User: The target is a Streptomyces type II toxin-antitoxin system HicA family toxin: MKRRDLMKRLKQIAAEKEVDFTGPEGSGRGRHETYKIGAVKVHVPRHSEIAEGTAESIIRTAVSTPSSRAKKGRTE
The starting binder is a nanobody, numbered sequentially along its chain like the target: EVQLLESGGGEVQPGGSLRLSCAASGFTIIDYNMHWYRQAPGKQREWVSTIDIDGDLIYAESVKGRFTISRDNAKNTLYLQMSSLRAEDTAVYYCARRSGGYYGTGVWGQGTLVTVKP

The two are predicted to dock like this:
Amino acid sequence: MKRRDLMKRLKQIAAEKEVDFTGPEGSGRGRHETYKIGAVKVHVPRHSEIAEGTAESIIRTAVSTPSSRAKKGRTE
Amino acid sequence: EVQLLESGGGEVQPGGSLRLSCAASGFTIIDYNMHWYRQAPGKQREWVSTIDIDGDLIYAESVKGRFTISRDNAKNTLYLQMSSLRAEDTAVYYCARRSGGYYGTGVWGQGTLVTVKP
Repeated sequence: MKRRDLMKRLKQIAAEKEVDFTGPEGSGRGRHETYKIGAVKVHVPRHSEIAEGTAESIIRTAVSTPSSRAKKGRTE
Repeated sequence: EVQLLESGGGEVQPGGSLRLSCAASGFTIIDYNMHWYRQAPGKQREWVSTIDIDGDLIYAESVKGRFTISRDNAKNTLYLQMSSLRAEDTAVYYCARRSGGYYGTGVWGQGTLVTVKP
């Protein structure tokens, strides 16, 4: 899976759950960048091609993030 | 004064097209994640599409392939091009700027009505 496609999928998950997608955290350390989907951290490899099992695990973690839709209405 | 003003809504036949606009003032839209939401009668408001600060275009599965989000930075305006419209797309459409890092905070427009007539 291309890293770019994984990142877009993570952003889509955050948007559907109406939580923030933030990061990267920490400045350029190691082989991973850390992002947050709401309060949940995901660690994304830096290289352009990500093993499918790694991508699936990251996506599963993102999907487990609690949705803000369940707690609050969408009123201003 | 931060403001968002939607326009371009109206009545359209199924399979038709509309282009919605959202004029922004008081901030520069390229510096923020910008969103479209919609609220159908009797339903909760739902996310439709995002153009983020990285320039990524992101869509809800229900509209993917039919809607295109874009922006014109010179006019400070966000757009939603809607095609292949269906009855279930009938809703009030809102543009929004949401603050990064703060849950539930955002600036919203007043909405523009899209009606897809059978």
Where do they meet?

Reply: Every structure and effect here is a prediction, with no binding measurements behind it. The nanobody sits against a target helix carrying K8, K11, Q12 and A15, which leads into a loop containing E18 to T22. In the binder's CDR2, D52, D54 and D56 form salt bridges with target K11, I58 rests against K11 and Q12, and the Y59 backbone hydrogen-bonds to Q12. From the framework, W47 lies against target Q12, A15 and E16, and E61 hydrogen-bonds to Q12. This design is our first reference, and any variant that outperforms the reference replaces it.

User: What does the mutation D52K do in the first round?

Reply: It is predicted to bind far worse. Binder D52 pairs with target K11, whereas the lysine variant cannot be placed reliably. The likely cause is that a positive charge now faces another positive charge.

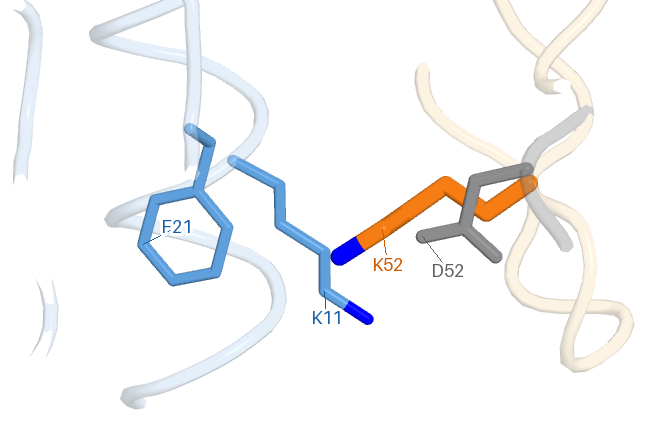
D52K is laid onto the earlier pose near target K11 and F21, with the old side chain gray, the new one orange and target residues blue. Throughout, dashed lines are the polar contacts of just the one model drawn; some don't hold up in repeat predictions, and the text doesn't count them.

User: What about G100P, in CDR3?

Reply: This variant is predicted to bind better and becomes the reference. Proline only brushes target D20, as glycine does, but the pose shifts: binder N33 gains a hydrogen bond to D20, and binder R98 settles against target E18. Proline restricts the backbone, so it may help by shaping CDR3.

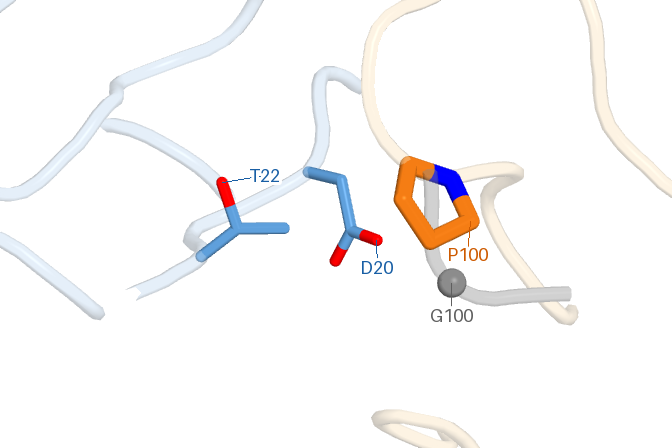
G100P is shown with target D20 and T22.

User: And D52Y together with I58F, both in CDR2?

Reply: Predicted binding is better again, and both join P100 in the reference. Y52 gives up the salt bridge to target K11, but hydrogen-bonds to its backbone and lies against K11 and F21. F58 covers target K8, K11 and Q12, where isoleucine in the previous reference reaches only K11. Binder W47 trades contact with target Q12 for E18. Aromatic rings plausibly suit the long hydrocarbon stems of these lysines, though the round does not separate the two mutations.

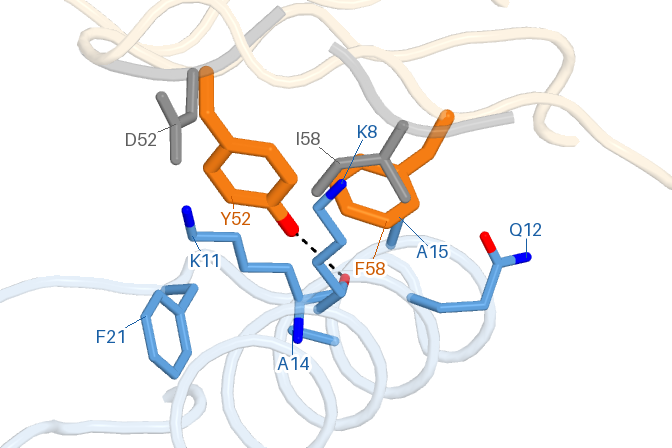
D52Y and I58F are shown with target K8, K11, Q12 and F21.

User: How does Y52E fare?

Reply: It is predicted to bind much worse, so Y52 stays. Glutamate touches target K11 and forms a salt bridge with it, but lacks tyrosine's backbone hydrogen bond and F21 contact. As the pose moves, binder D54 loses its salt bridge, and binder N33 its hydrogen bonds to target D20 and F21. Charge pairing apparently cannot replace the ring.

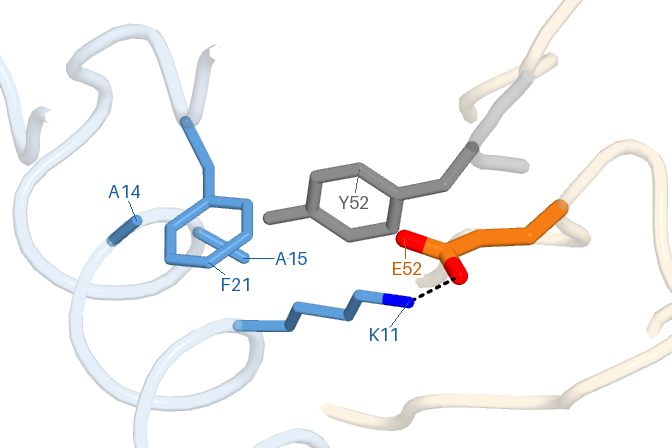
Y52E is shown with target K11, A14, A15 and F21.

User: What happens with Y52G, D54L and P100S?

Reply: The prediction is far worse binding. No dependable pose emerges. The variant removes Y52's ring and D54's charge, both directed at target K11, along with the proline that grazes target D20 and T22. Any of these losses could contribute.

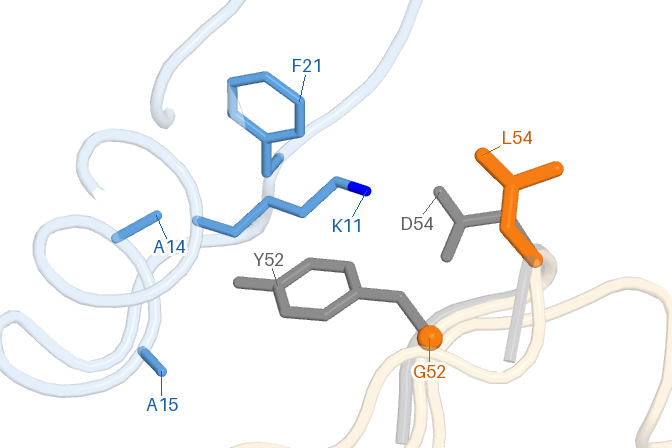
Y52G and D54L are laid onto the earlier pose near target K11 and F21.

User: Suppose the mutations are N33F, D56Y and G101A.

Reply: That design is also predicted to bind far worse. Its placement is uncertain, but phenylalanine in CDR1 cannot reproduce N33's side-chain hydrogen bonds to target D20 and the F21 backbone, and tyrosine cannot keep D56's salt bridge to target K11. Binder G101 only skims target D20, G38 and A39. The individual effects remain unresolved.

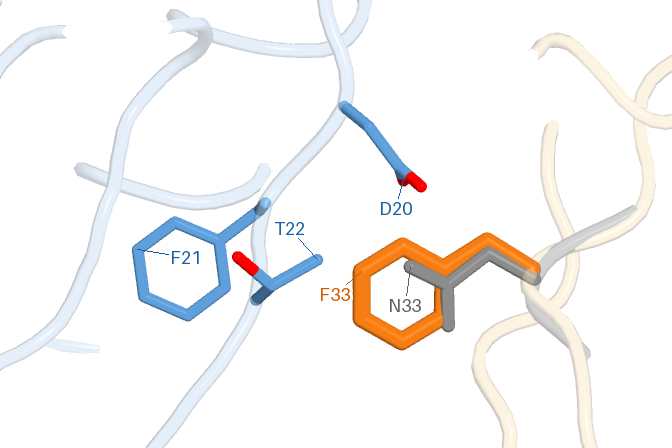
N33F is laid onto the earlier pose near target D20, F21 and T22.

User: What if Y52E is paired with R98G?

Reply: Binding is predicted to be much worse. E52 again pairs with target K11 in a shifted pose that lacks binder N33's hydrogen bonds. In CDR3, R98 lies against target E18 and bonds to its backbone, while glycine makes no lasting contact. Y52E is very costly alone, so R98G's share is unclear.

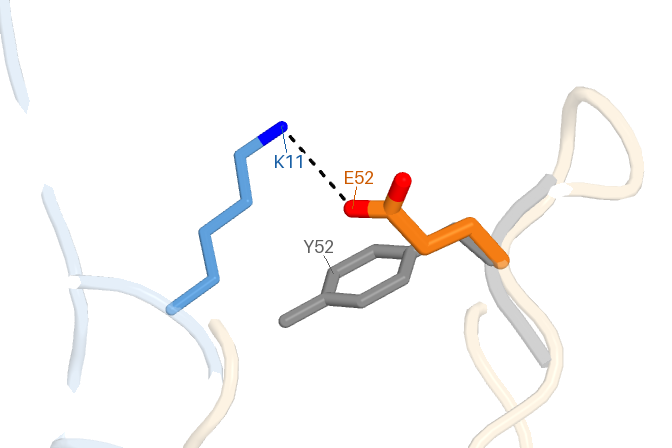
Y52E is shown beside target K11, with the old binder laid onto the new pose.

User: How about Y52L, D56M and Y59F, all in CDR2?

Reply: Together they are predicted to bind far worse. There is no trustworthy pose to inspect. Binder Y59 hardly meets target Q12 in the reference, so removing Y52's ring and D56's charge from around target K11 seems the likelier explanation.

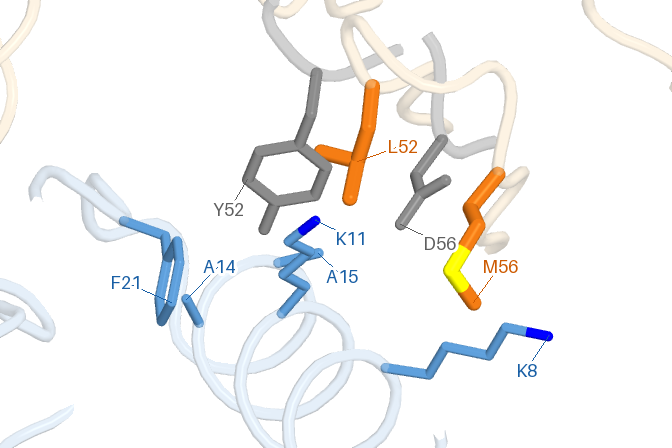
Y52L and D56M are shown with target K8, K11 and F21.

User: What does G106F do in CDR3?

Reply: It is predicted to bind worse and is not kept. Glycine has no stable target contact, and phenylalanine only grazes target E18. The pose shifts and the binder's Y59 backbone gains a hydrogen bond to target Q12, so the contacts do not explain the decline.

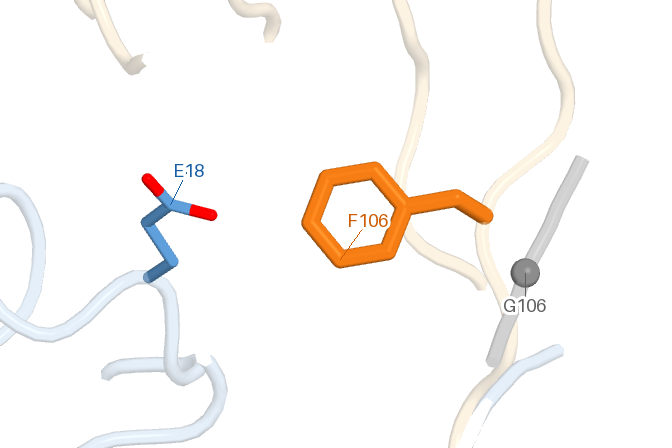
G106F is shown with target E18.

User: And D56L?

Reply: Predicted binding is worse here too. Leucine leans on target K8 in place of aspartate's salt bridge to K11. As the only mutation in this round, it suggests that the charge at binder position 56 is worth more than the nonpolar contact.

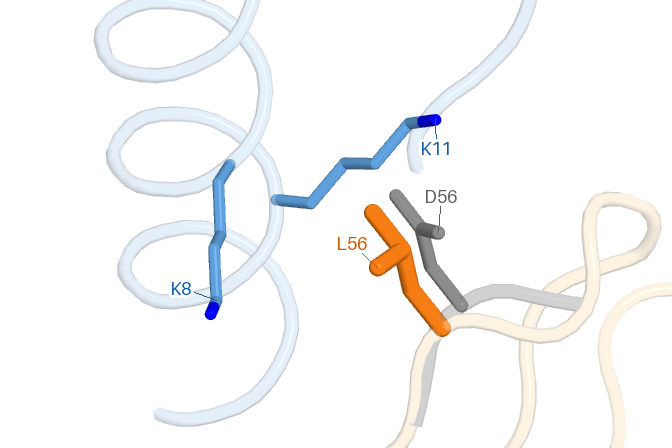
D56L is shown with target K8 and K11.

User: What comes of combining Y52D, F58L and G106F?

Reply: The combination is predicted to bind far worse. D52 swaps tyrosine's contacts for a salt bridge to target K11, L58 keeps target K8 and K11 but loses Q12, and F106 meets target E18. The pose shifts, and binder N33 loses its hydrogen bonds. That resembles Y52E and casts suspicion on position 52.

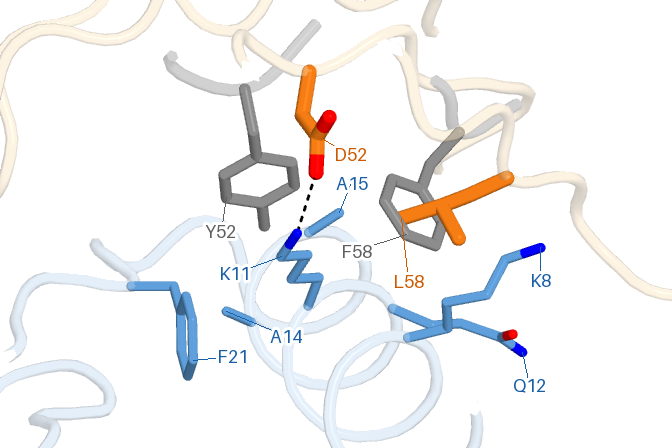
F58L and Y52D are shown with target K8, K11, Q12 and F21.

User: And Y52D with R98G and Y103V?

Reply: Again the design is predicted to bind much worse. D52 pairs with target K11, and G98 lets go of target E18. In CDR3, Y103 lies against target K71 and hydrogen-bonds to it, whereas valine touches target V19 and D20. Binder N33's hydrogen bonds vanish in the altered pose, and the new contacts apparently do not compensate.

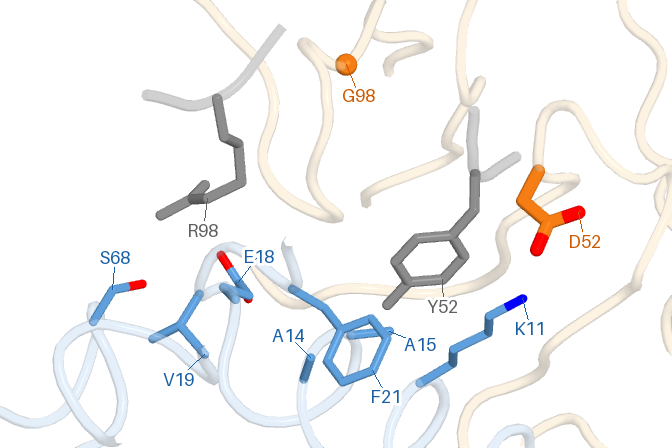
Y52D and R98G are shown with target K11, E18, V19 and F21.

User: What about just Y52D and Y103V?

Reply: The predicted binding is still far worse. D52 makes the same salt bridge, V103 has no persistent contact, and binder N33 again loses its bonds, although binder R98 gains a salt bridge to target D20. A large decline therefore does not require R98G. The recurring pattern suggests that Y52 helps hold N33 against the target loop.

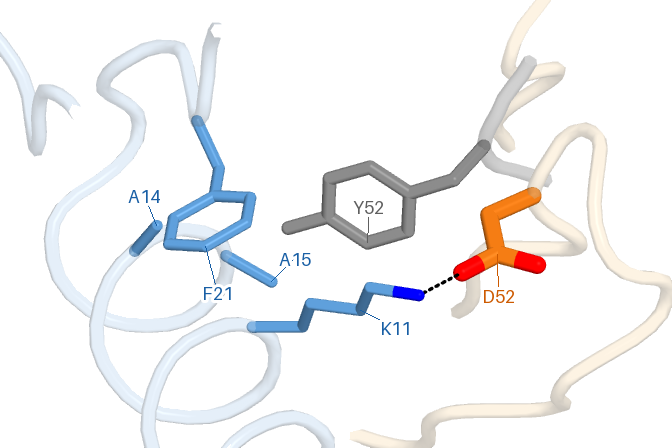
Y52D is shown with target K11, A14, A15 and F21.

User: How does F58L do alone?

Reply: It is predicted to bind worse. Phenylalanine spans target K8, K11 and Q12, while leucine reaches only K11. Binder H35 gains a hydrogen bond to target D20, but in this setting that seems not to offset the reduced coverage of the helix.

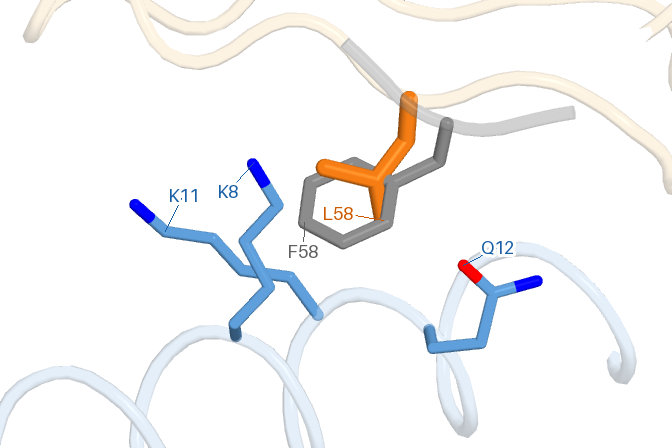
F58L is shown with target K8, K11 and Q12.

User: What is the effect of D54Y with Y103V?

Reply: Much worse binding is predicted. The variant has no reliable pose. It removes the charge that pairs D54 with target K11 and the side chain with which Y103 holds target K71, and either loss might matter.

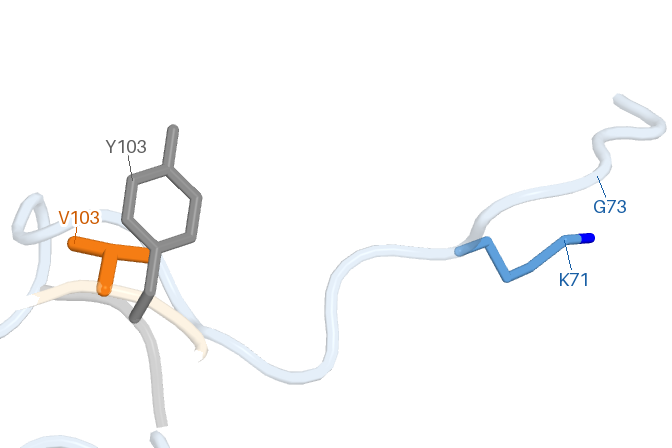
Y103V is shown with target K71 and G73.

User: What about F58L, G101Y and G106F together?

Reply: This design is predicted to bind better, and it becomes the reference. In a shifted pose, F106 lies across target E18, V19 and D20, where glycine has no regular contact. L58 keeps target K8 and K11 but not Q12. Y101 makes no steady contact, while G101 skims the target. Binder H35 gains a hydrogen bond to target D20, and binder Y37 to the A15 backbone. Against that, binder W47 loses target E16 and E18, and binder K64 approaches the similarly charged target K8.

F58L and G106F are each unfavorable alone, so context matters. Y101 might reshape CDR3 so that F106 fits, but no round isolates it.

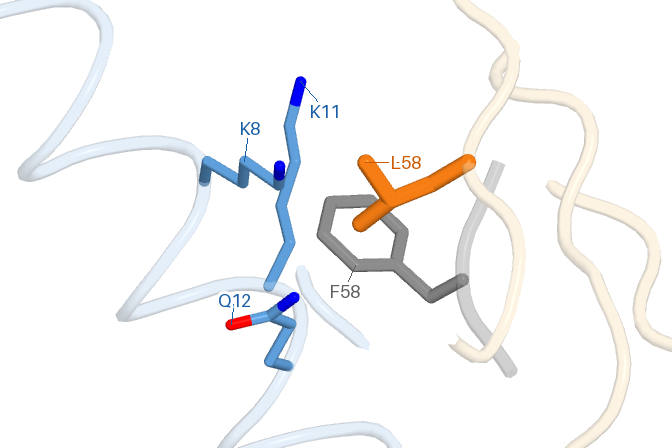
F58L is shown with target K8, K11 and Q12.

User: From there, what do Y52D and F106N do?

Reply: The resulting variant is predicted to bind far worse. Y52's packing against target K11 gives way to a salt bridge, and N106 merely brushes target E18 where phenylalanine covers E18 to D20. The pose moves, and binder N33 and H35 lose their hydrogen bonds to target D20. Both rings may help seat the binder.

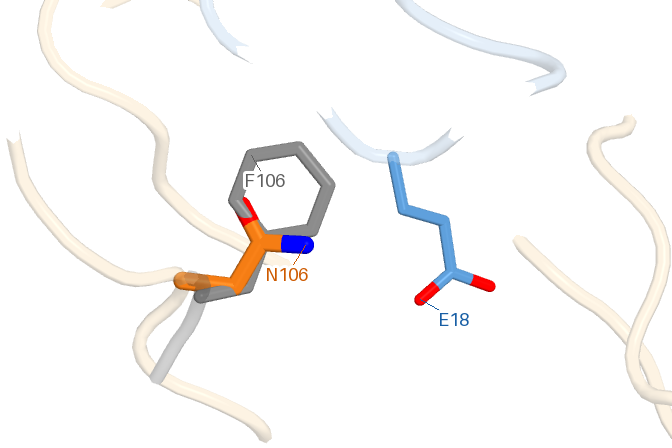
F106N is shown beside target E18, with the old binder laid onto the new pose.

User: And Y52L with L58Q?

Reply: This pair is predicted to bind much worse. No convincing pose is found. In the reference, Y52 rests on target K11 and L58 on K8 and K11, so a smaller side chain at 52 and a polar one at 58 may cover those lysine stems poorly.

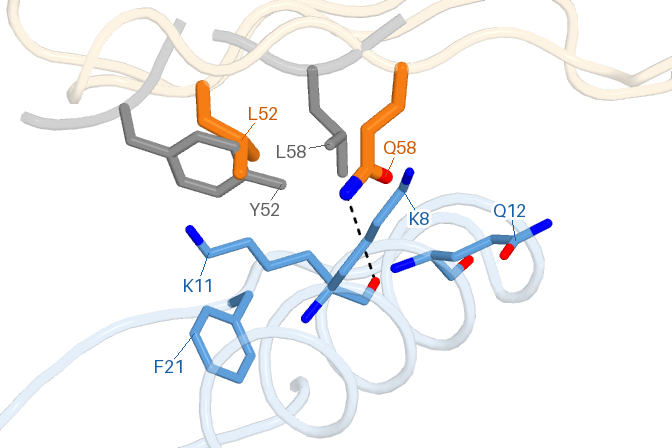
L58Q and Y52L are shown with target K8, K11, Q12 and F21.

User: What about Y52L with Y102V?

Reply: Predicted binding is far worse, and the reference stands. L52 still touches target K11, and CDR3 position 102 has no consistent target contact before or after. However, binder N33 loses its hydrogen bond to the target's F21 backbone, and binder H35 its bond to target D20. Leucine may support the interface less well than tyrosine, though an indirect effect of Y102V is also possible.

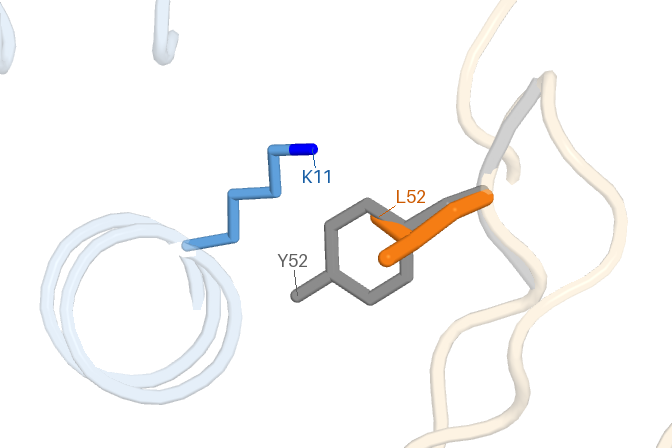
Y52L is shown beside target K11, with the old binder laid onto the new pose.

User: Which design is best overall?

Reply: It carries D52Y, I58L, G100P, G101Y and G106F relative to the start. It is predicted to bind far better than the starting design, with a confidently modelled interface.
Its sequence is: EVQLLESGGGEVQPGGSLRLSCAASGFTIIDYNMHWYRQAPGKQREWVSTIYIDGDLLYAESVKGRFTISRDNAKNTLYLQMSSLRAEDTAVYYCARRSPYYYGTFVWGQGTLVTVKP

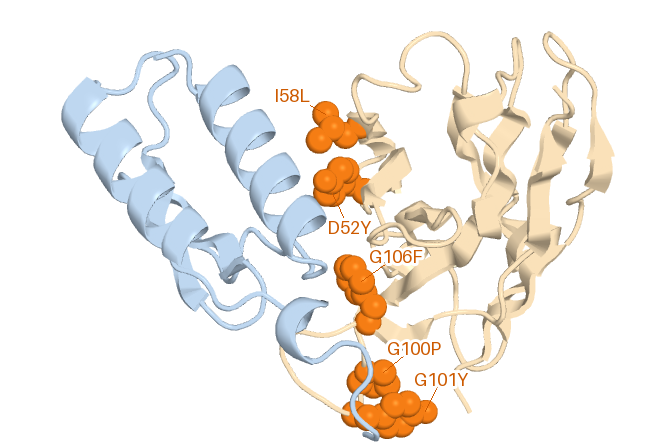
The final complex is shown with the target pale blue, the binder pale orange and side chains that differ from the start as orange spheres.

User: So what does this target want from a binder?

Reply: On the target helix, the predictions favor packing and charge together around K8 and K11: tyrosine at binder position 52, a hydrophobic side chain at 58 and aspartate at 56. Phenylalanine beats leucine at 58 in a direct comparison, although leucine serves in the best combination.

Along the target loop from E18 to F21, they favor hydrogen-bonding side chains at binder N33 and H35, with R98 against target D20. Proline at binder position 100 helps despite little contact, and F106 covers this loop in the design that also has L58 and Y101. The framework contributes too, though it is untested by mutation: Y37, R45 and W108 meet target E18, W47 covers target Q12 and A15, and Q44 bonds to target R69.

The predictions disfavor a charged side chain at binder position 52, even an acid that pairs with target K11, and every combination with leucine or glycine there fares badly. They also argue against trading D56's charge for a nonpolar contact, and against changes that pull N33 away from the target loop.